Client: The target is an SRPBCC family protein from Bacillaceae, possibly just one domain of it. The site is a largely hydrophobic surface of helix, strand and loop residues.

Target sequence: MRNSINFTYTTKINAPIEEVWSFFSSATNLSKITQFPQVNIVSDPRTMEGNKIEMVLSFGWIKMKWVSLIRDVQKPNQFVDDGIKLPFPFIQWSHVHAFSQTGNTTLMEDHVVCKSVLPNFMIKPILNGMFKGREKALHTHFKSF

Starting minibinder, 63 residues: LFAAILAAFPNDDKLAKALVEYGEKEGASPEEIKEALELLKFVSPEEREELYEKLKERLKENQ

The predicted pose of the binder on its target:
Amino acid sequence: MRNSINFTYTTKINAPIEEVWSFFSSATNLSKITQFPQVNIVSDPRTMEGNKIEMVLSFGWIKMKWVSLIRDVQKPNQFVDDGIKLPFPFIQWSHVHAFSQTGNTTLMEDHVVCKSVLPNFMIKPILNGMFKGREKALHTHFKSF
Amino acid sequence: LFAAILAAFPNDDKLAKALVEYGEKEGASPEEIKEALELLKFVSPEEREELYEKLKERLKENQ
Repeated sequence: MRNSINFTYTTKINAPIEEVWSFFSSATNLSKITQFPQVNIVSDPRTMEGNKIEMVLSFGWIKMKWVSLIRDVQKPNQFVDDGIKLPFPFIQWSHVHAFSQTGNTTLMEDHVVCKSVLPNFMIKPILNGMFKGREKALHTHFKSF
Repeated sequence: LFAAILAAFPNDDKLAKALVEYGEKEGASPEEIKEALELLKFVSPEEREELYEKLKERLKENQ
């Protein structure tokens, strides 16, 4: 039986939604600020309906391929990233990126539905660590008051 | 081959050893297990011991 999980992560970004959307409109921007794993975008990086973003993730000497199909683009509030080629242990990946603005800040919500070979108690901390790491990188990039 | 995978981690990394055993029982390839082991780098040190105990219990249940 495959393990399925719904995972949500919320990041508060000190920037207006148009600036945040512009940042996420190219996968290259996030890859440049991501220290671990190293991410190399080897395709058209644009967040455009129907685009397949091909990524090579490097964990030191281990490289993993991740291919995402972009759909349901609703600028500046949402896009969806469906995993069509995934590294083990992931079998299925659907990731909603949602943005809303409150005052001068943007609330970013990540809603992930995925299936994996590993038990959910293993996947939850892995996902939390991944998104916490992304939150730190975004805060460093956008920290301006 | 799996011994070489484990040599990339500290000798006392119980969680990594348990994950290798779990992956072997699930029929994962050596490459797949290496990928899963890299994901453990996202798990905080505090959480690693709890995950080890849970994975160890899961291995007993798969008997």

Consultant: These structures and binding effects, however plausible, are computed rather than measured. Each step is compared with the reference, meaning the best design so far. Swaps are always in the binder.

Client: Binder L19 in helix 2 touches target L118, and E32 in helix 3 touches target F88. Is binding worse or better with L19→I/E32→M?

Consultant: Far worse, as predicted, with no reliable bound arrangement. Isoleucine's branching may fit the helix poorly, but neither swap can be singled out.

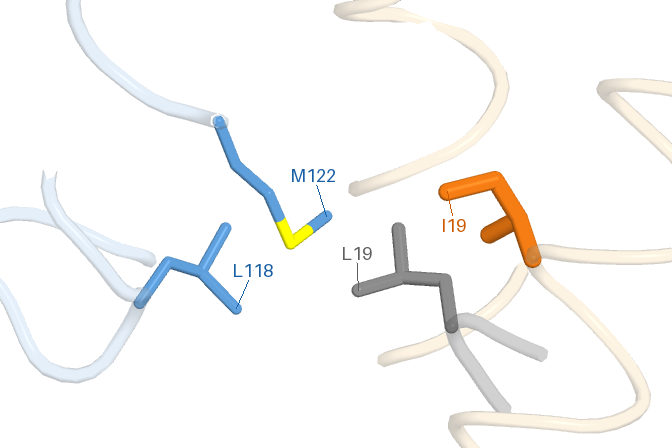
L19→I beside target L118 and M122, with the old side chain gray, the new one orange and target residues blue. These views use one predicted model apiece and draw its polar contacts as dashes; the discussion ignores those that don't recur across predictions.

Client: L40 in helix 3 only grazes target M122. What's the binding outcome of L40→P?

Consultant: A large predicted reduction, with no dependable placement. Proline lacks the backbone hydrogen a helix needs, and the leucine may also support the binder's core.

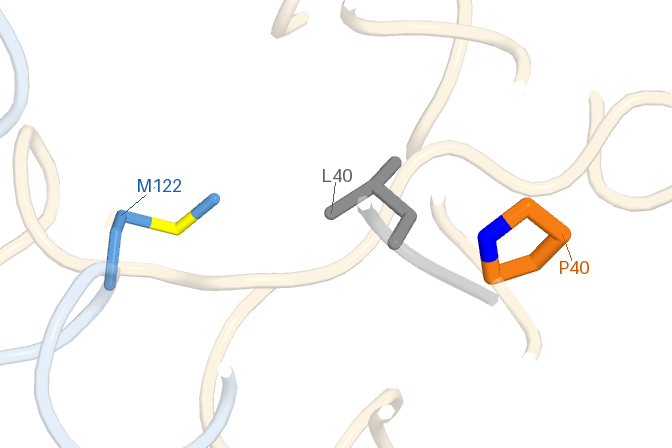
L40→P overlaid on the reference pose, near target M122.

Client: L55 in helix 4 rests against target F121 and M122. If L55→T were made, would binding suffer?

Consultant: Yes, it is predicted to suffer. T55 keeps M122 but loses F121, and helix 2 trades contacts with target V117 and L118 for M122. Threonine is probably too short and polar to cover this patch.

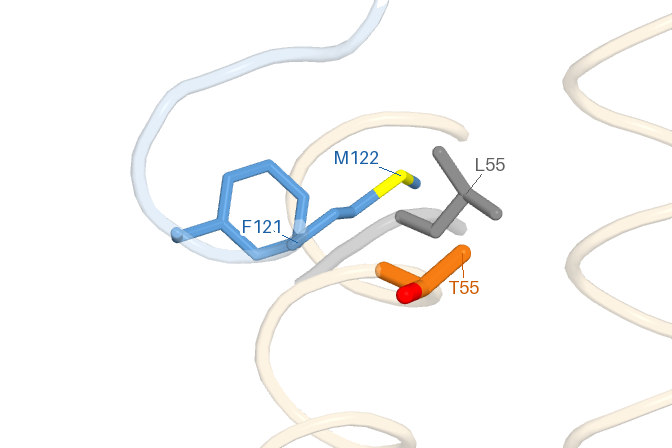
L55→T with target F121 and M122.

Client: R58 in helix 4 lies against target P119 and F121. Would R58→P be an upgrade?

Consultant: No, a predicted downgrade, and the placement becomes uncertain. Proline likely disturbs the helix while removing the long chain that lay along those rings.

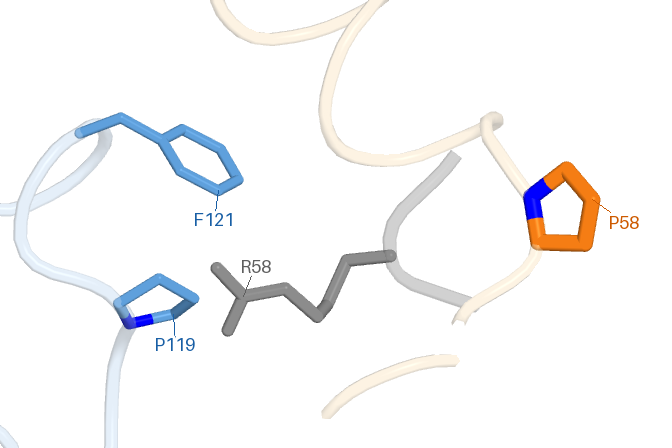
R58→P overlaid on the reference pose, with target P119 and F121.

Client: L39 in helix 3 nestles against target P89, F90 and I126. Is binding worse or better with L39→S?

Consultant: Far worse in the prediction, which finds no convincing complex. Small, polar serine probably leaves this greasy hollow unfilled.

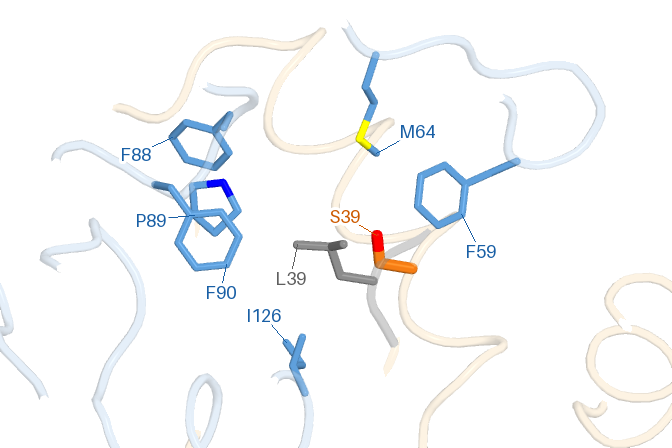
L39→S overlaid on the reference pose, among target residues including P89, F90 and I126.

Client: L51 in helix 4 meets target F121, M122 and P125. What does L51→R do to binding?

Consultant: A steep drop is predicted, without a trustworthy binding position. Arginine would presumably bury a charge among nonpolar side chains.

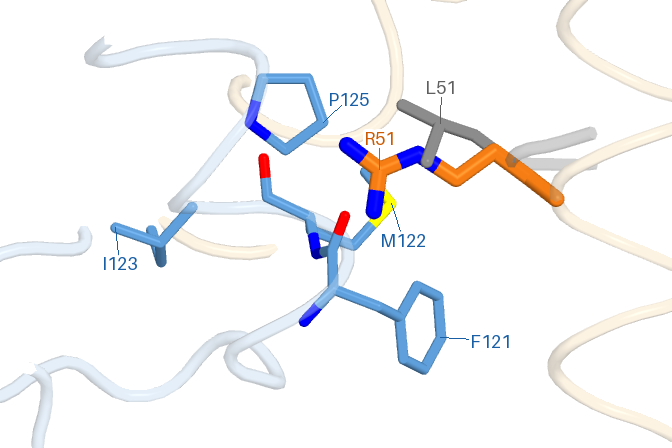
L51→R overlaid on the reference pose, with target F121, M122, I123 and P125.

Client: L15 in helix 2 touches target M122. Would binding suffer with L15→Y?

Consultant: Yes, badly, by the prediction, and the binder has no clear placement. Tyrosine's larger ring may crowd the interface or the binder's own core.

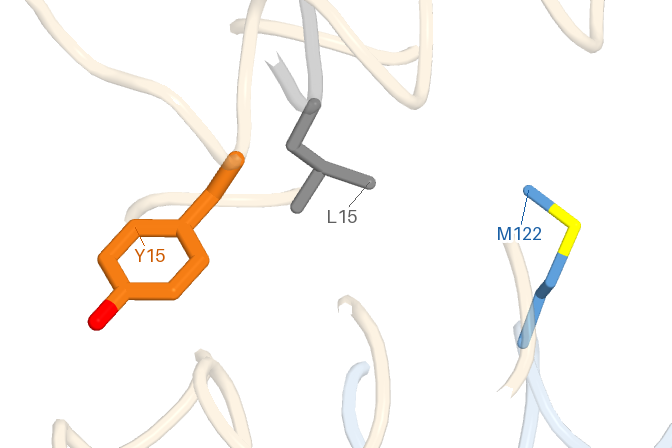
L15→Y near target M122.

Client: Back to L39, against target P89, F90 and I126. Suppose someone swapped in L39→V. Is that an upgrade?

Consultant: No, a major predicted downgrade, again with no reliable complex. Both serine and nonpolar valine fall short, suggesting that leucine's reach matters as well as its greasiness.

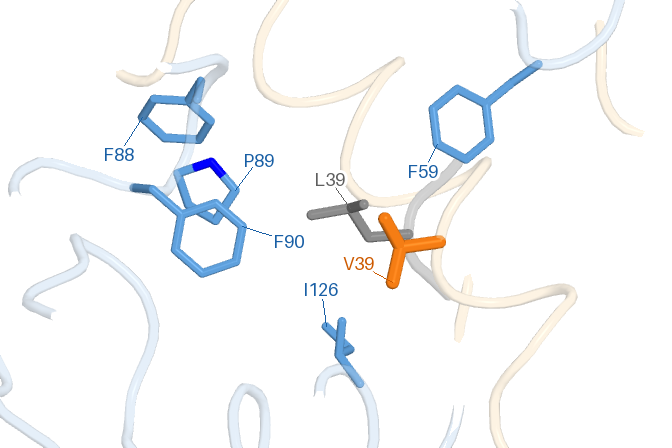
L39→V overlaid on the reference pose, among target residues including P89, F90 and I126.

Client: And L40, which just brushes target M122: is binding worse or better with L40→K?

Consultant: Predicted to be much worse, with the placement in doubt. Lysine suits helices, so helix breaking cannot explain both results here. More likely, this leucine helps hold the binder together.

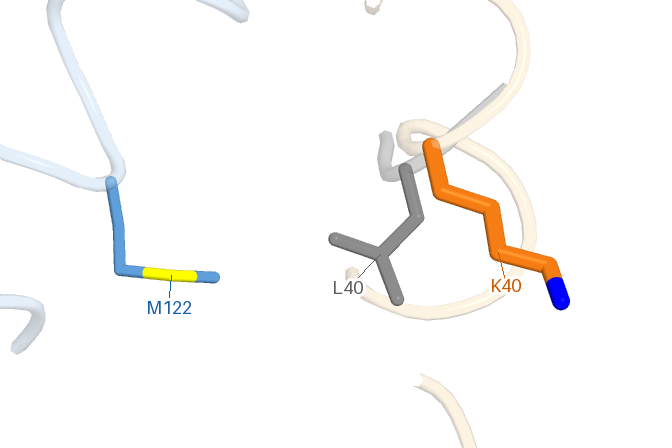
L40→K overlaid on the reference pose, near target M122.

Client: R48 in helix 4 has no consistent target contact. What's the binding outcome of R48→I?

Consultant: A predicted improvement, so this becomes the reference. I48 makes no consistent contact either, and binder V43 loses target P125 and I126. The contacts don't explain the gain, which may arise within the binder.

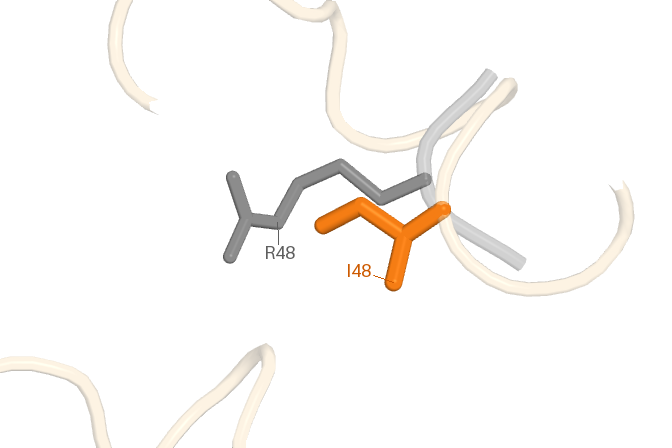
R48→I, with no target residue close enough to draw.

Client: K41 in helix 3 leans on target F36. If K41→Y were made, would binding suffer?

Consultant: Yes, it is expected to suffer heavily, with no settled bound position. Pairing aromatic rings sounds attractive, but a rigid tyrosine may not fit where flexible lysine does.

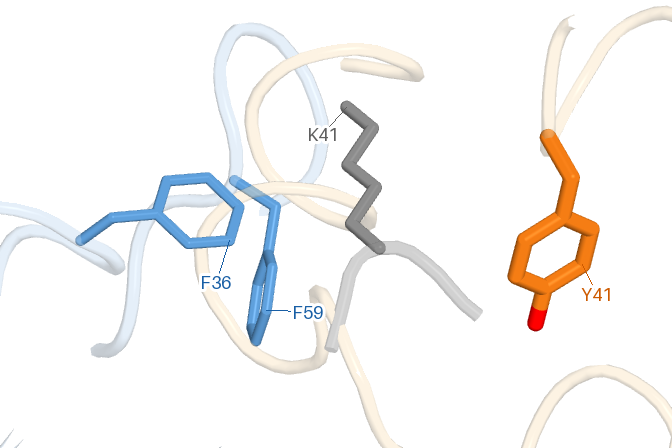
K41→Y overlaid on the reference pose, with target F36 and F59.

Client: Loop residue A28 and helix 3's E32 both touch target F88. Would A28→F/E32→Q be an upgrade?

Consultant: Yes, a predicted upgrade, and both join R48→I in the reference. F28 reaches target F88, V117 and L118, while Q32 stays on F88. Binder L19 and Y22 release L118, and L19 replaces L15 on target M122. The ring plausibly bridges two hydrophobic loops, and glutamine removes a charge beside F88, but their contributions can't be separated.

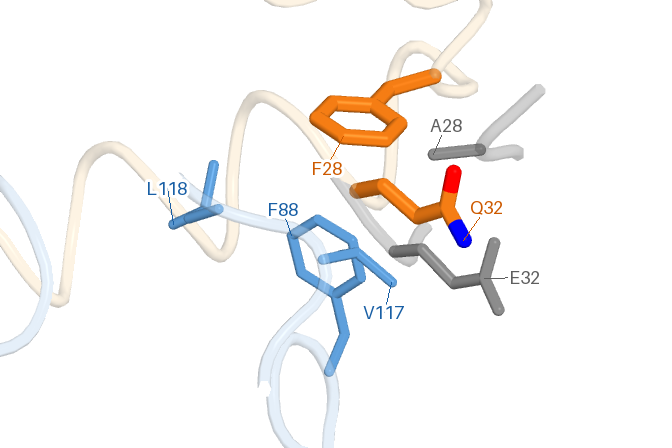
A28→F/E32→Q with target F88, V117 and L118.

Client: E38 in helix 3 now touches target F59 and I62. Is binding worse or better with E38→F?

Consultant: Neither; it is predicted to be about unchanged, so E38 stays. F38 meets target F36, P37, F59 and M64 but gives up I62, and binder L39 loses F59. The gains and losses may cancel.

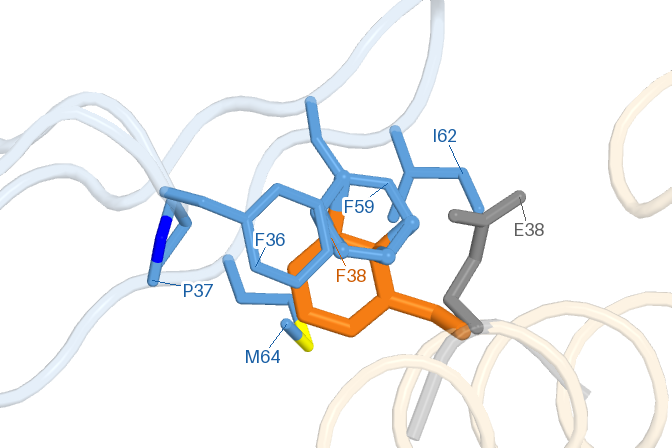
E38→F with target F36, P37, F59, I62 and M64.

Client: E35 in helix 3 sits against target M64 and F88. What's the binding outcome of E35→I?

Consultant: An improvement in predicted binding, carried into the reference. I35 keeps both partners and adds target I62, which binder E31 and K34 also reach. Binder E38 loses I62, and F42 loses target P37 and F59. A nonpolar side chain probably suits these greasy neighbours better than a carboxylate.

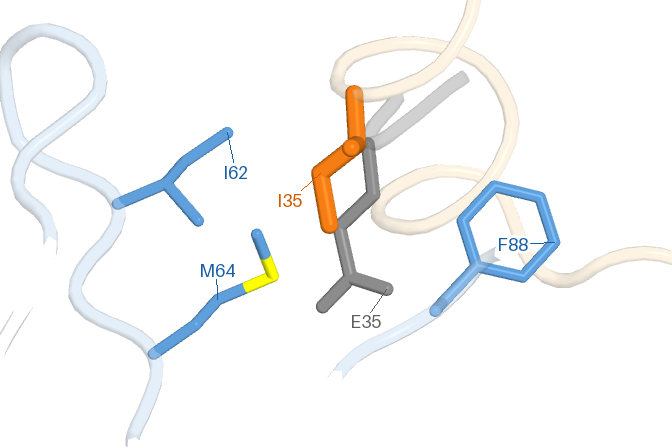
E35→I with target I62, M64 and F88.

Client: A4 in helix 1 makes no regular target contact. Would binding suffer with A4→K?

Consultant: No, it is predicted to hold steady, and the reference keeps A4. K4 also stays off the target, which likely explains the tolerance, though binder E31 slips off target I62.

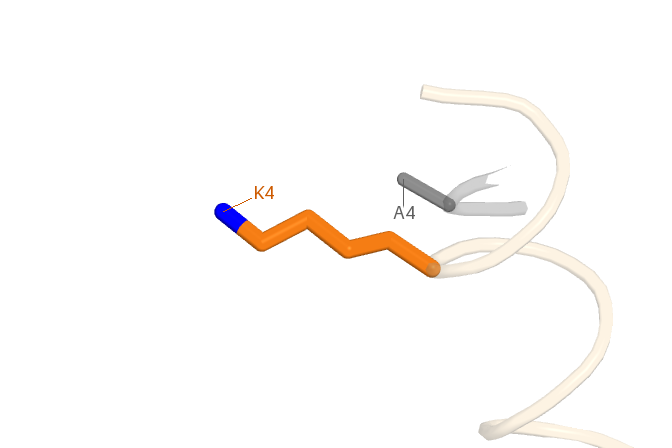
A4→K, with no target residue near enough to show.

Client: E47 in helix 4 touches target P125. Suppose someone swapped in E47→D. Would that be an upgrade?

Consultant: No, more of a wash in the prediction, so E47 remains. The shorter D47 hardly reaches P125. Binder F42 and V43 regain contacts while E31 and K34 lose target I62, perhaps an even trade.

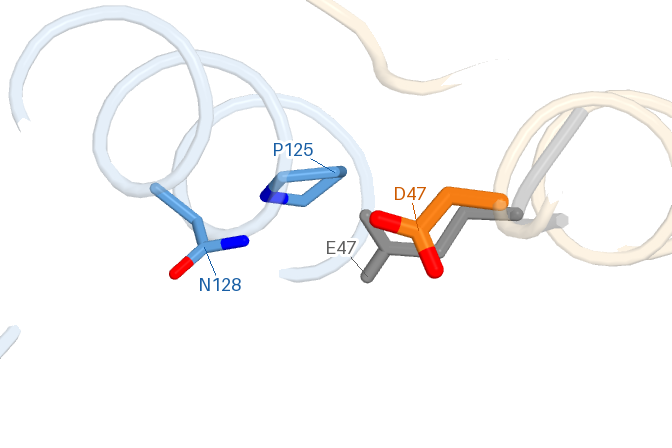
E47→D with target P125 and N128.

Client: Which design comes out best overall?

Consultant: The one carrying A28→F/E32→Q/E35→I/R48→I. It is predicted to bind far better than the start, with a confidently modelled interface.

Final sequence: LFAAILAAFPNDDKLAKALVEYGEKEGFSPEQIKIALELLKFVSPEEIEELYEKLKERLKENQ

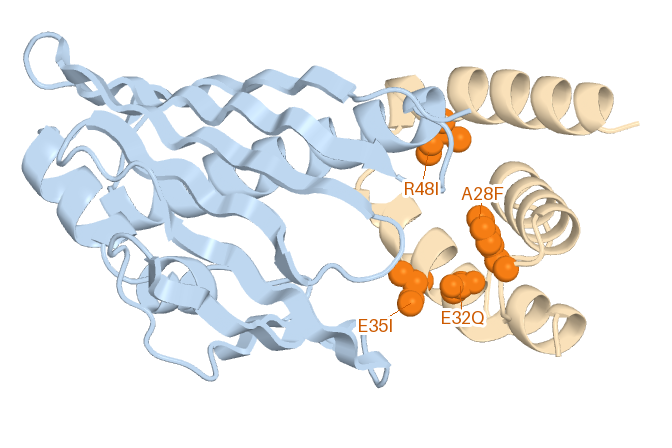
The final complex, with the target pale blue, the binder pale orange and the changed side chains as orange spheres.

Client: So what does this target want from a binder?

Consultant: The predictions favor broad, well-fitted hydrophobic coverage. Keep leucine at binder 39, against target F59, P89 and I126, and at 51 and 55, around target F121, with R58 alongside. They favor isoleucine at 35 against target I62, M64 and F88, and phenylalanine at 28, tested only together with Q32, spanning target F88, V117 and L118. Binder F42 covers target F36, I126, G129 and M130, and binder E26 forms a salt bridge with target R2, though neither is tested by a swap.

The predictions also favor L15, L40 and I48 despite little direct contact. They argue against proline in these helices, shorter side chains at 39 or 55, a positive charge at 40 or 51, and tyrosine at 15 or 41. Positions 4, 38 and 47 tolerate the swaps tried but gain nothing, so touching more target residues is not enough by itself.